# Fitting a helical minibinder to the bacterial ribonuclease P protein

A surface that mixes charged side chains with exposed nonpolar ones poses a chemical problem: a binder must cover the greasy patches without stripping water from charges it cannot pair. The protein component of bacterial ribonuclease P presented such a site, with lysines and arginines set among aromatic and aliphatic residues.

Target sequence: MTSYGFPRDVRLLTAGDYRSVFDDVQIKVYGRRFLILAHPNTLSHPRLGQILAKKNLRRAVDRNRIRRLTRESFRLNQHQLPAMDLVLLTQKGLSDLSSEEYAEQLAVAWKRLIKMSQKKQNKGNRSGQKVSKTGTEQAEPKNN

Starting binder, 64 residues in three helices: FTEREKQRAFLRVMGDFNDDLERNGDSERQLGAAVDKFMRAFKRFRREYRITGATLERFLALVD

Co-folded model of the target and the binder:
């Protein structure tokens, strides 16, 4: 049984959803012939939207293949992705990638997005880190 | 502005963005600049043409 793994609550469905991302892109991840734009949401999970412009993917079979591969990769990685709204955009030449190459590029892209989101959070938390040896809640048990 | 004028303006914003992406292929710095330029153009388009959510929803369907 394939999961029902791309339900409506993990999809960007409305113009407002896309607008929110486009108005304030916080993370940009670049793959081979695609990019992912990300904006924090107020949910407990990521959401995905795709814009597969016909100008970049002329044949419908290519657009459908890319759409399916992207959804599958997102489903497999969604529990590790941050609570962000994600928009995947295509560039010319993406259909020249094999399905395996594209899936590998997506896996790398998800890892970069996770790392970049953690880096932004850790930067905010680092101002508290200086107290680790002198009384932070975390560093003491590590004294831990 | 008429519906046709709004749609033409939308397609211009999306087309310019797509052209920037095509022109700047593998340059992450230039791709980032293209995204920033697009973000500004998209906000300006929505403001100047007073684009409602329903209108934007119809226009986004045109590029998918």
């Amino acid at each position: 049984m394939t999961s029902y793994g791309f339900p409506r609550d993990v999809r960007l469905l409305t113009a407002g959803d896309y607008r929110s991302v486009f108005d304030d892109v916080q993370i940009k991840v670049y793959g081979r012939r695609f990019l992912i734009l990300a904006h924090p949401n107020t949910l407990s999970h990521p959401r995905l939207g795709q814009i597969l412009a016909k100008k970049n993917l002329r044949r419908a079979v290519d657009r459908n293949r890319i759409r399916r591969l992207t959804r599958e990769s997102f489903r497999l990685n969604q529990h590790q992705l941050p609570a962000m709204d994600l928009v995947l955009l295509t560039q010319k030449g993406l259909s020249d990638l094999s399905s395996e190459e594209y899936a590998e590029q997506l896996a790398v892209a998800w890892k970069r997005l996770i790392k970049m989101s953690q880096k932004k959070q850790n930067k905010g938390n680092r101002s508290g880190q200086k107290v680790s040896k002198t009384g932070t809640e975390q560093a003491e048990p590590k004294n831990n | 502005f008429t519906e046709r004028e709004k749609q033409r303006a939308f397609l211009r914003v999306m087309g310019d963005f797509n052209d920037d992406l095509e022109r700047n292929g593998d340059s992450e710095r230039q791709l980032g600049a293209a995204v920033d330029k697009f973000m500004r153009a998209f906000k300006r388009f929505r403001r100047e043409y007073r684009i409602t959510g329903a209108t934007l929803e119809r226009f986004l369907a045109l590029v998918d």

All structures and binding outcomes here were predicted by computation, and none came from an assay. Each variant was made from the best design so far, the incumbent, and compared with it.

## The middle helix and the tail

The first variant had lysine in place of Gly32 and leucine in place of Asp36, both in binder helix 2. Gly32 had made a backbone hydrogen bond to target Tyr30, and Asp36 a salt bridge to target Lys28, on the same strand. Under these substitutions, predicted affinity moved downward. No reliable bound structure emerged. A long lysine may have crowded the strand, and leucine could not have paired with a charge.

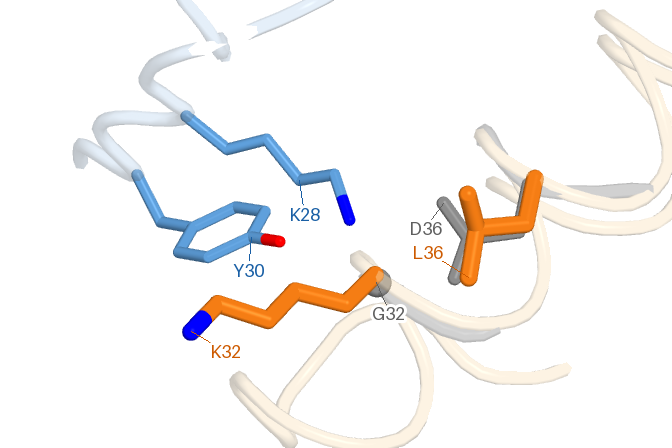
Lysine in place of Gly32 and leucine in place of Asp36, laid onto the earlier pose near target Lys28 and Tyr30, with old side chains gray, new ones orange and target residues blue. In every panel, a dashed line is a polar contact in that particular model; only those that persist from model to model count as bonds in the text.

Next came aspartate in place of Phe42 and leucine in place of Asp64. Phe42, in helix 2, had rested on target Phe22, while the terminal Asp64 had grazed target Gln50, Ile51, Leu52 and Arg67. The pair rendered the binder less potent in the prediction. The complex could not be placed with confidence, but putting a charge against an aromatic patch was a plausible cost.

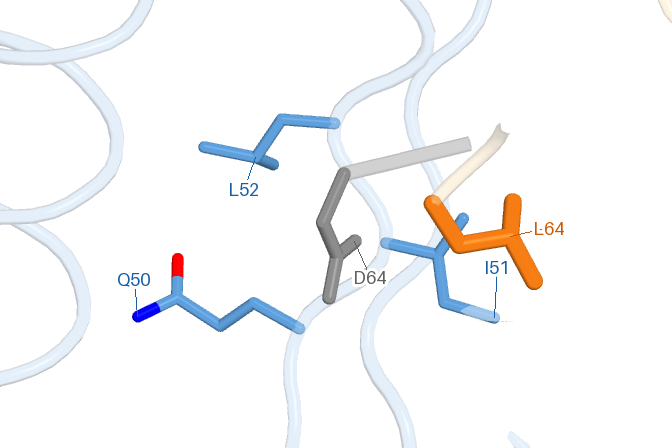
Leucine in place of Asp64, laid onto the earlier pose near target Gln50, Ile51 and Leu52.

## The first helix and its neighbours

Helix 1 received methionine in place of Leu21 and tyrosine in place of Glu22. Leu21 had touched target Leu35, and Glu22 had formed a salt bridge with target Lys92. According to the model, the pair likely diminished binding. With the binding geometry uncertain, neither substitution could be singled out.

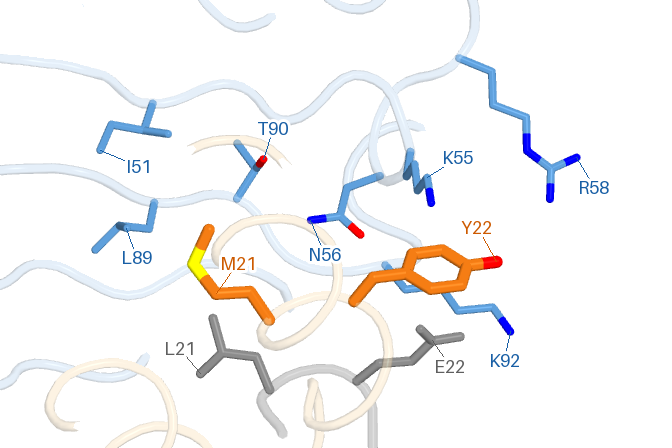
Methionine in place of Leu21 and tyrosine in place of Glu22, near target Asn56, Leu89 and Lys92.

Asparagine in place of Glu22 was tried alone, again removing the charge paired with target Lys92. Under this substitution, predicted affinity moved sharply upward, and the variant became the incumbent. Asn22 hydrogen-bonded to target Asn56 and the backbone of target Lys92, while lying against target Gln91 and Lys92. A short amide, able to both donate and accept hydrogen bonds, apparently suited these loops better than a flexible ion pair.

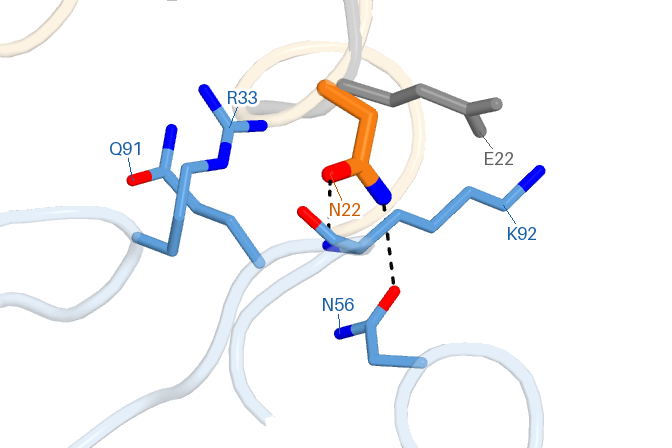
Asparagine in place of Glu22, near target Asn56, Gln91 and Lys92.

Isoleucine in place of Phe38 came with tyrosine in place of Asp64. Phe38, in helix 2, had met target Phe22; Asp64 now hydrogen-bonded to the backbone of target Leu52 and paired with target Arg67. These changes rendered the modelled binder less potent. Ile38 found no lasting partner, while Tyr64 lay against target Gln50 and made a backbone hydrogen bond to target Arg67. Binder Met39 reached target Phe22, but perhaps could not compensate for the missing ring or salt bridge.

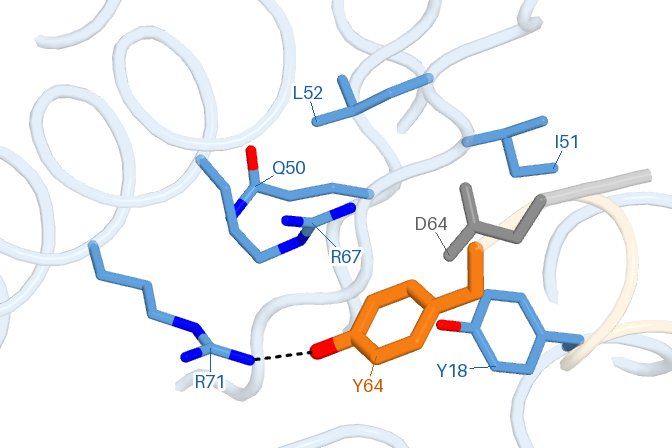
Tyrosine in place of Asp64, near target Gln50, Leu52 and Arg67.

Another variant carried valine in place of Leu21 and tyrosine in place of Asp36. Leu21 had touched target Leu35 and bonded through its backbone to target Gln91; Asp36 had paired with target Lys28. By the model's account, binding likely diminished. Val21 kept the backbone bond but leaned on target Gln91 rather than Leu35, and Tyr36 held no stable contact. The lost salt bridge was a reasonable suspect.

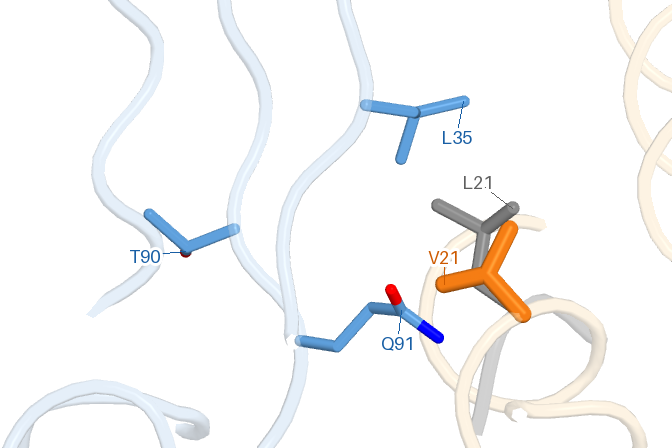
Valine in place of Leu21, near target Leu35, Thr90 and Gln91.

Alanine in place of Asn22 was combined with phenylalanine in place of Arg46. Asn22 had linked target Asn56 and Lys92, while Arg46, in helix 2, had paired with target Asp23 beside the like-charged target Arg19. Predicted affinity moved steeply downward. Ala22 only brushed target Lys92, and Phe46 retained just the packing against target Arg19. Losing polar bonds at both sites probably outweighed gains elsewhere, including a salt bridge from binder Asp19 to target Lys55.

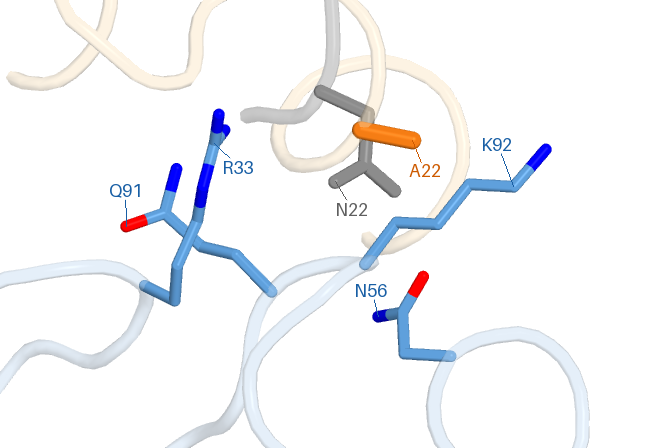
Alanine in place of Asn22, near target Asn56, Gln91 and Lys92.

## In and around the third helix

Proline in place of Ile51 altered a binder loop residue with no persistent target contact. It rendered the binder neither more nor less potent in the model and was not kept. Pro51 also stayed clear of the target, suggesting that this loop could tolerate a stiffer residue.

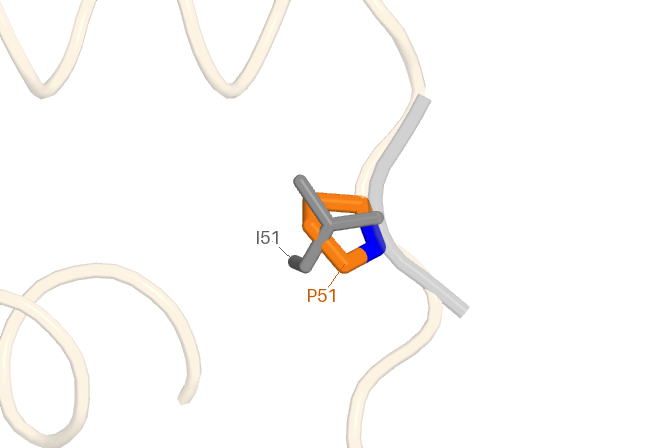
Proline in place of Ile51, with no target residue close enough to draw.

Leucine in place of Phe17 accompanied glutamate in place of Gly53. Phe17, in helix 1, had rested on target Leu89, and Gly53, in helix 3, had grazed target Ala15. The model indicated that the pair likely enhanced binding, and both were carried forward. Glu53 hydrogen-bonded to the backbone of target Gly16. Leu17 scarcely reached target Leu89, but binder Leu21 now packed there. Either the new bond or the repacking could have helped.

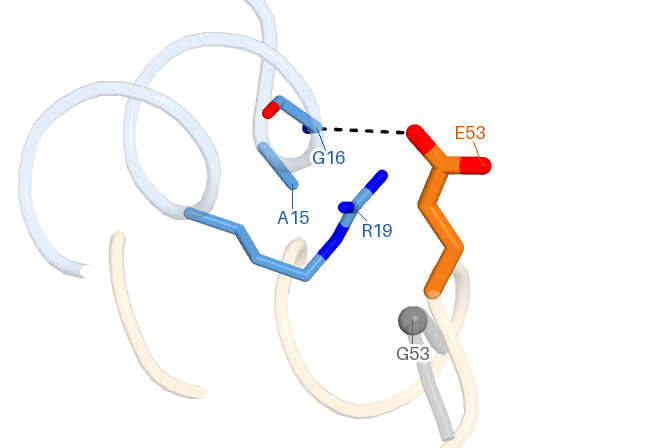
Glutamate in place of Gly53, near target Ala15, Gly16 and Arg19.

Helix 3 then took phenylalanine in place of Leu56 and glutamate in place of Ala61. Leu56 had sat against target Ala15, and Ala61 had brushed target Arg11. Under these substitutions, computed affinity hardly moved, and the incumbent stayed. Phe56 spread across target Ala15, Tyr18, Arg19 and Phe22, while Glu61 found no steady partner. The contacts did not explain why broader packing brought no gain.

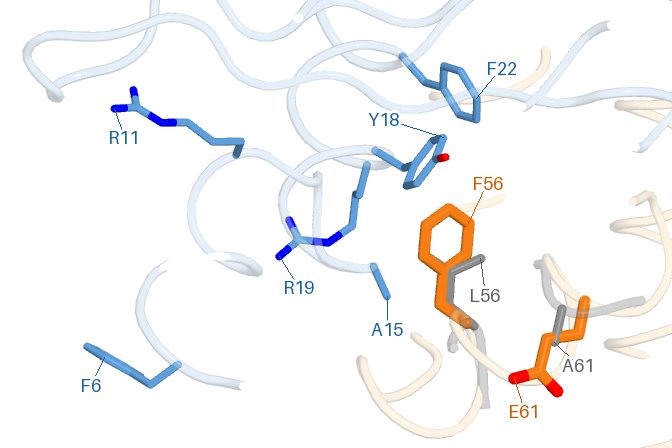
Phenylalanine in place of Leu56 and glutamate in place of Ala61, near target Arg11, Ala15, Tyr18 and Phe22.

Alanine in place of Glu57 was paired with glutamine in place of Asp64. Glu57 had touched target Ala15; in this incumbent, Asp64 lay against target Arg11 and made a backbone hydrogen bond to target Arg67. The pair rendered the binder far less potent in the prediction. No trustworthy pose was obtained, so a cost from removing negative charge near a basic surface remained conjecture.

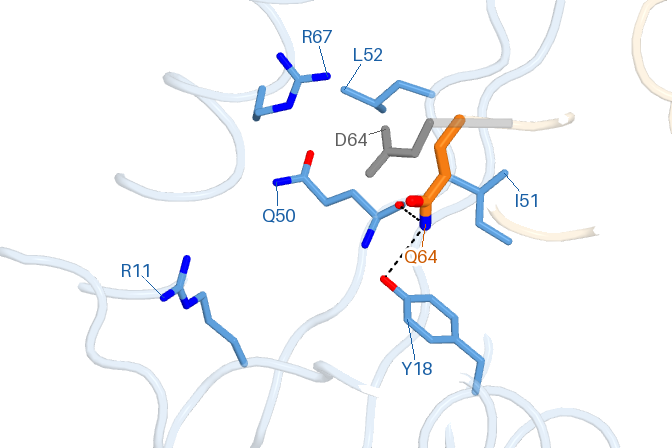
Glutamine in place of Asp64, near target Arg11, Tyr18 and Arg67.

The next variant had glutamate in place of Arg46 and aspartate in place of Leu60. Arg46 had paired with target Asp23, and Leu60 had covered target Ala15 and Tyr18. From what the model said, binding likely diminished greatly. Glu46 gained a salt bridge to target Arg19 but sat near the like-charged target Asp23, and Asp60 made no lasting contact. Position 46 seemingly traded one repulsion for another while position 60 gave up nonpolar packing.

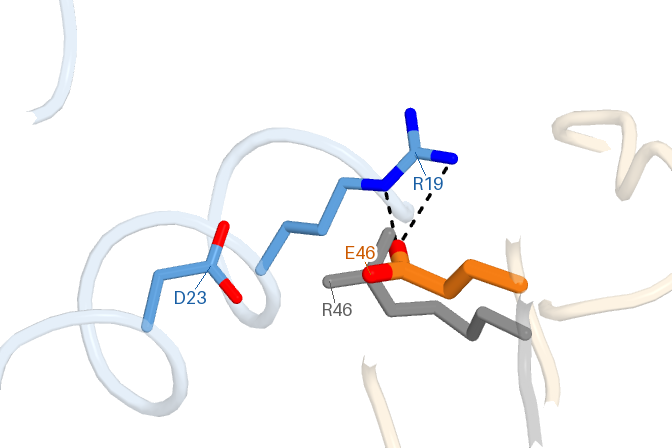
Glutamate in place of Arg46, near target Arg19 and Asp23.

Tryptophan in place of Asp36 came with glutamine in place of Glu53. These acids had engaged target Lys28 and the backbone of target Gly16, respectively. Predicted affinity moved far downward. Trp36 merely skimmed target Lys28, and Gln53 only brushed the region around target Gly16. Both sites may have preferred a carboxylate, though their shares of the loss could not be separated.

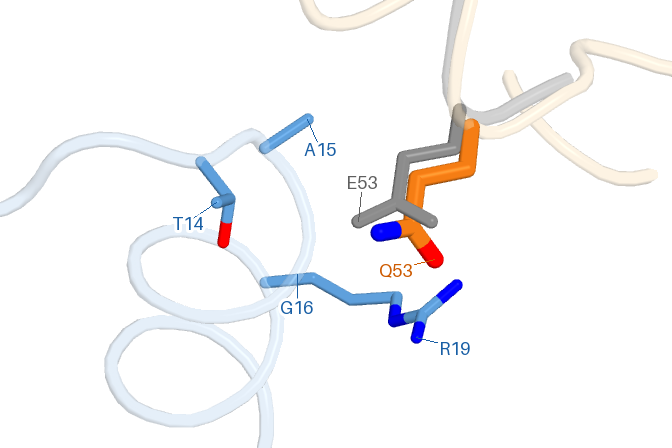
Glutamine in place of Glu53, near target Thr14, Ala15, Gly16 and Arg19.

## The tail and the nonpolar contacts

Isoleucine in place of Asp64 was tested alone, replacing the residue that had met target Arg11 and Arg67. It rendered the modelled binder much less potent. Ile64 settled on target Ile51 and Ala53, and the binder shifted: its Asn18 lost target Asn56, and its Leu21 lost target Leu35 and Leu89. In this setting, the new tail contact may have come at the expense of helix 1.

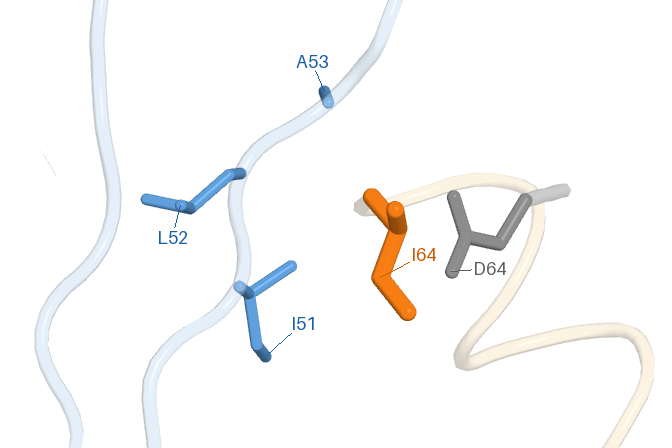
Isoleucine in place of Asp64, with the old binder laid onto the new pose near target Ile51, Leu52 and Ala53.

Isoleucine in place of Leu21 was joined by glutamine in place of Met39. Leu21 had touched target Leu35 and Leu89, and Met39, in helix 2, target Asp24 and Val25. The model suggested little or no effect on binding, and neither was retained. Ile21 leaned on target Gln91 instead, while Gln39 kept target Val25 and hydrogen-bonded to the backbone of target Phe22. Gains and losses may have balanced.

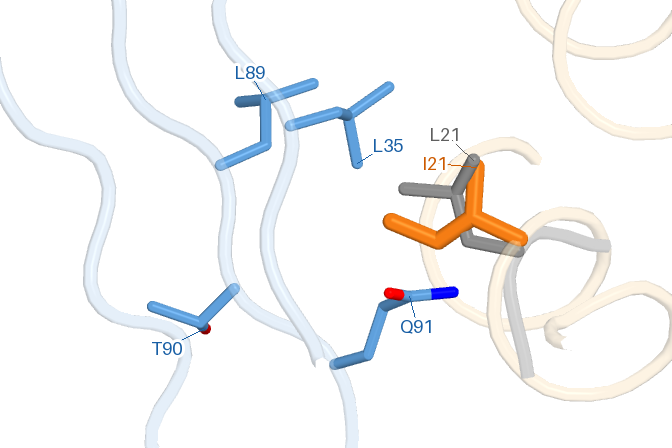
Isoleucine in place of Leu21, near target Leu35, Leu89 and Gln91.

Glutamate in place of Thr55 was combined with isoleucine in place of Asp64. Thr55, in helix 3, had lacked a regular target partner; Asp64 had met target Arg11 and Arg67. Under this pair, predicted affinity moved upward, and both entered the incumbent. Ile64 now rested on target Tyr18, which binder Leu60 released, while binder Leu56 gained target Arg19 and binder Glu57 gained target Thr14. Since Ile64 alone had fared badly, Glu55 evidently mattered in this combination. It had no steady target contact to explain why, although an effect on overall charge or on the helix was conceivable.

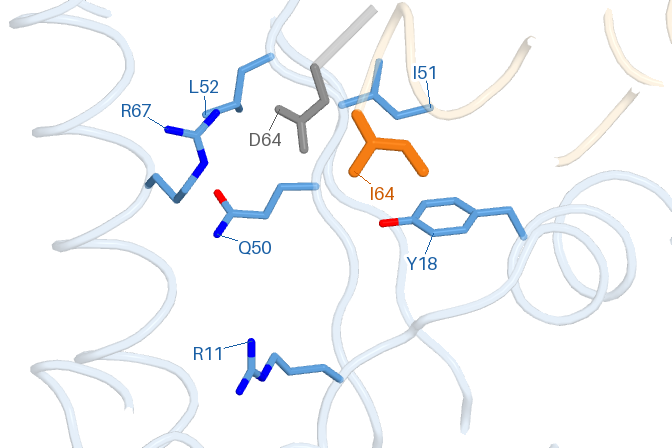
Isoleucine in place of Asp64, near target Arg11, Tyr18 and Arg67.

Helix 2 received lysine in place of Glu28 and phenylalanine in place of Leu31, where both old residues had lain against target Tyr30. The pair rendered the binder less potent in the calculation. Both new residues still touched that ring, but binder Leu21 lost target Leu89, and the binder's Gly25 and Asp26 lost their bonds to target Gln91 and Arg33. Reversed charge or added bulk may have disturbed the adjoining loop.

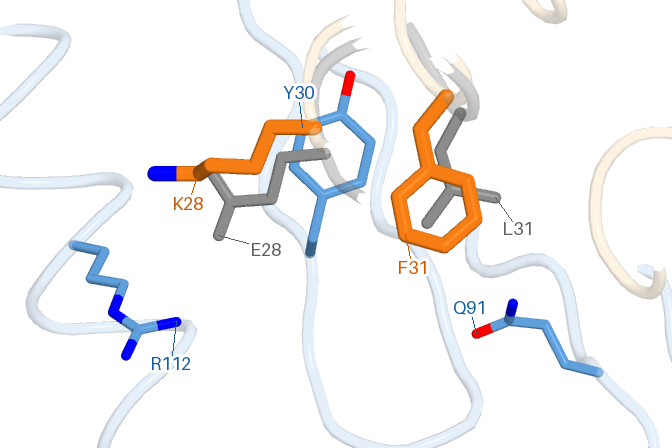
Lysine in place of Glu28 and phenylalanine in place of Leu31, near target Tyr30, Gln91 and Arg112.

Valine in place of Leu60 shortened a helix 3 side chain that had touched target Ala15. According to the model, it likely had no effect on binding, and the incumbent stood. Val60 reached both target Ala15 and Tyr18, so a smaller nonpolar residue appeared sufficient.

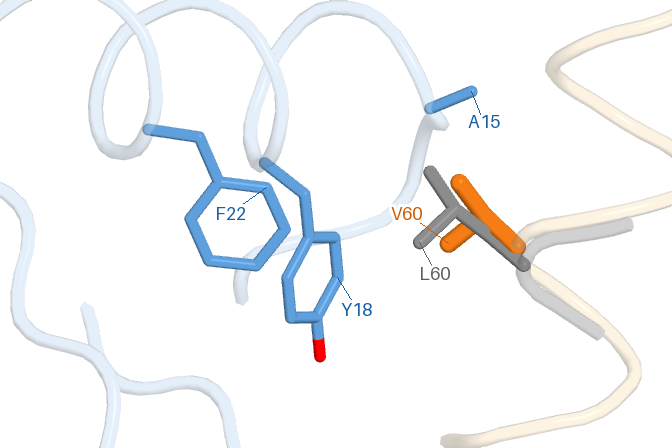
Valine in place of Leu60, near target Ala15, Tyr18 and Phe22.

Phenylalanine in place of Leu21 came with serine in place of Asp26. Leu21 had contacted target Leu35 and Leu89, and the binder's loop residue Asp26 had paired with target Arg33. Computed affinity moved downward. Phe21 preserved the leucine's contacts, but Ser26 had no stable partner, and binder Gly25 lost its backbone bond to target Gln91. This pointed to the loop, without excluding a cost from the larger ring.

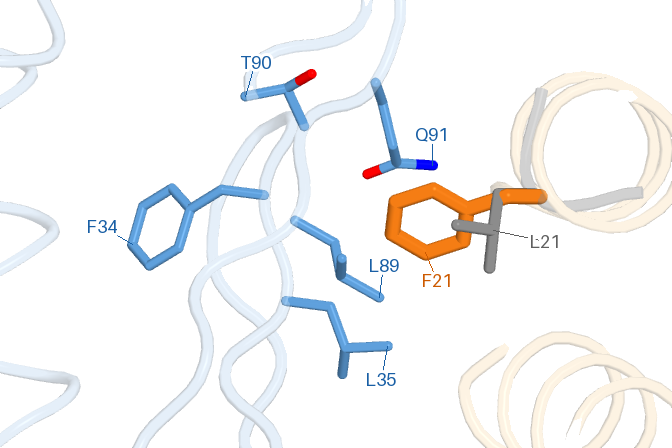
Phenylalanine in place of Leu21, near target Leu35, Leu89 and Gln91.

## The whole interface

The best design carried leucine in place of Phe17, asparagine in place of Glu22, glutamate in place of both Gly53 and Thr55, and isoleucine in place of Asp64. Its predicted binding was far better than that of the start, and its interface was modelled with confidence.

Final sequence: FTEREKQRAFLRVMGDLNDDLNRNGDSERQLGAAVDKFMRAFKRFRREYRITEAELERFLALVI

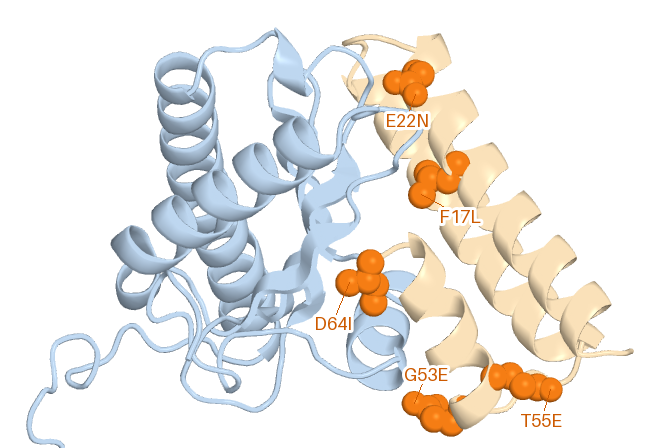
The final complex, with the target pale blue, the binder pale orange and side chains that differ from the start as orange spheres.

The predictions favored a short amide at binder position 22, bonded to target Asn56 and the backbone of target Lys92; this was the only substitution that improved the design when made alone. They also favored nonpolar cover from binder Leu21 on target Leu35 and Leu89, binder Phe38 and Phe42 on target Phe22, and binder positions 56 and 60 around target Ala15, where side-chain size had some latitude.

Around that core, the favored designs kept acids at binder positions 26, 36 and 53, facing target Arg33, Lys28 and Arg19, respectively. They also kept binder Glu57 beside target Ala15 and binder Arg46 opposite target Asp23. Most of this evidence came from paired substitutions, so the individual preferences remained inferences. The predictions argued against putting charges on the nonpolar patches, exchanging paired charges for bulky hydrophobic residues, or using isoleucine at binder position 64 without glutamate at 55.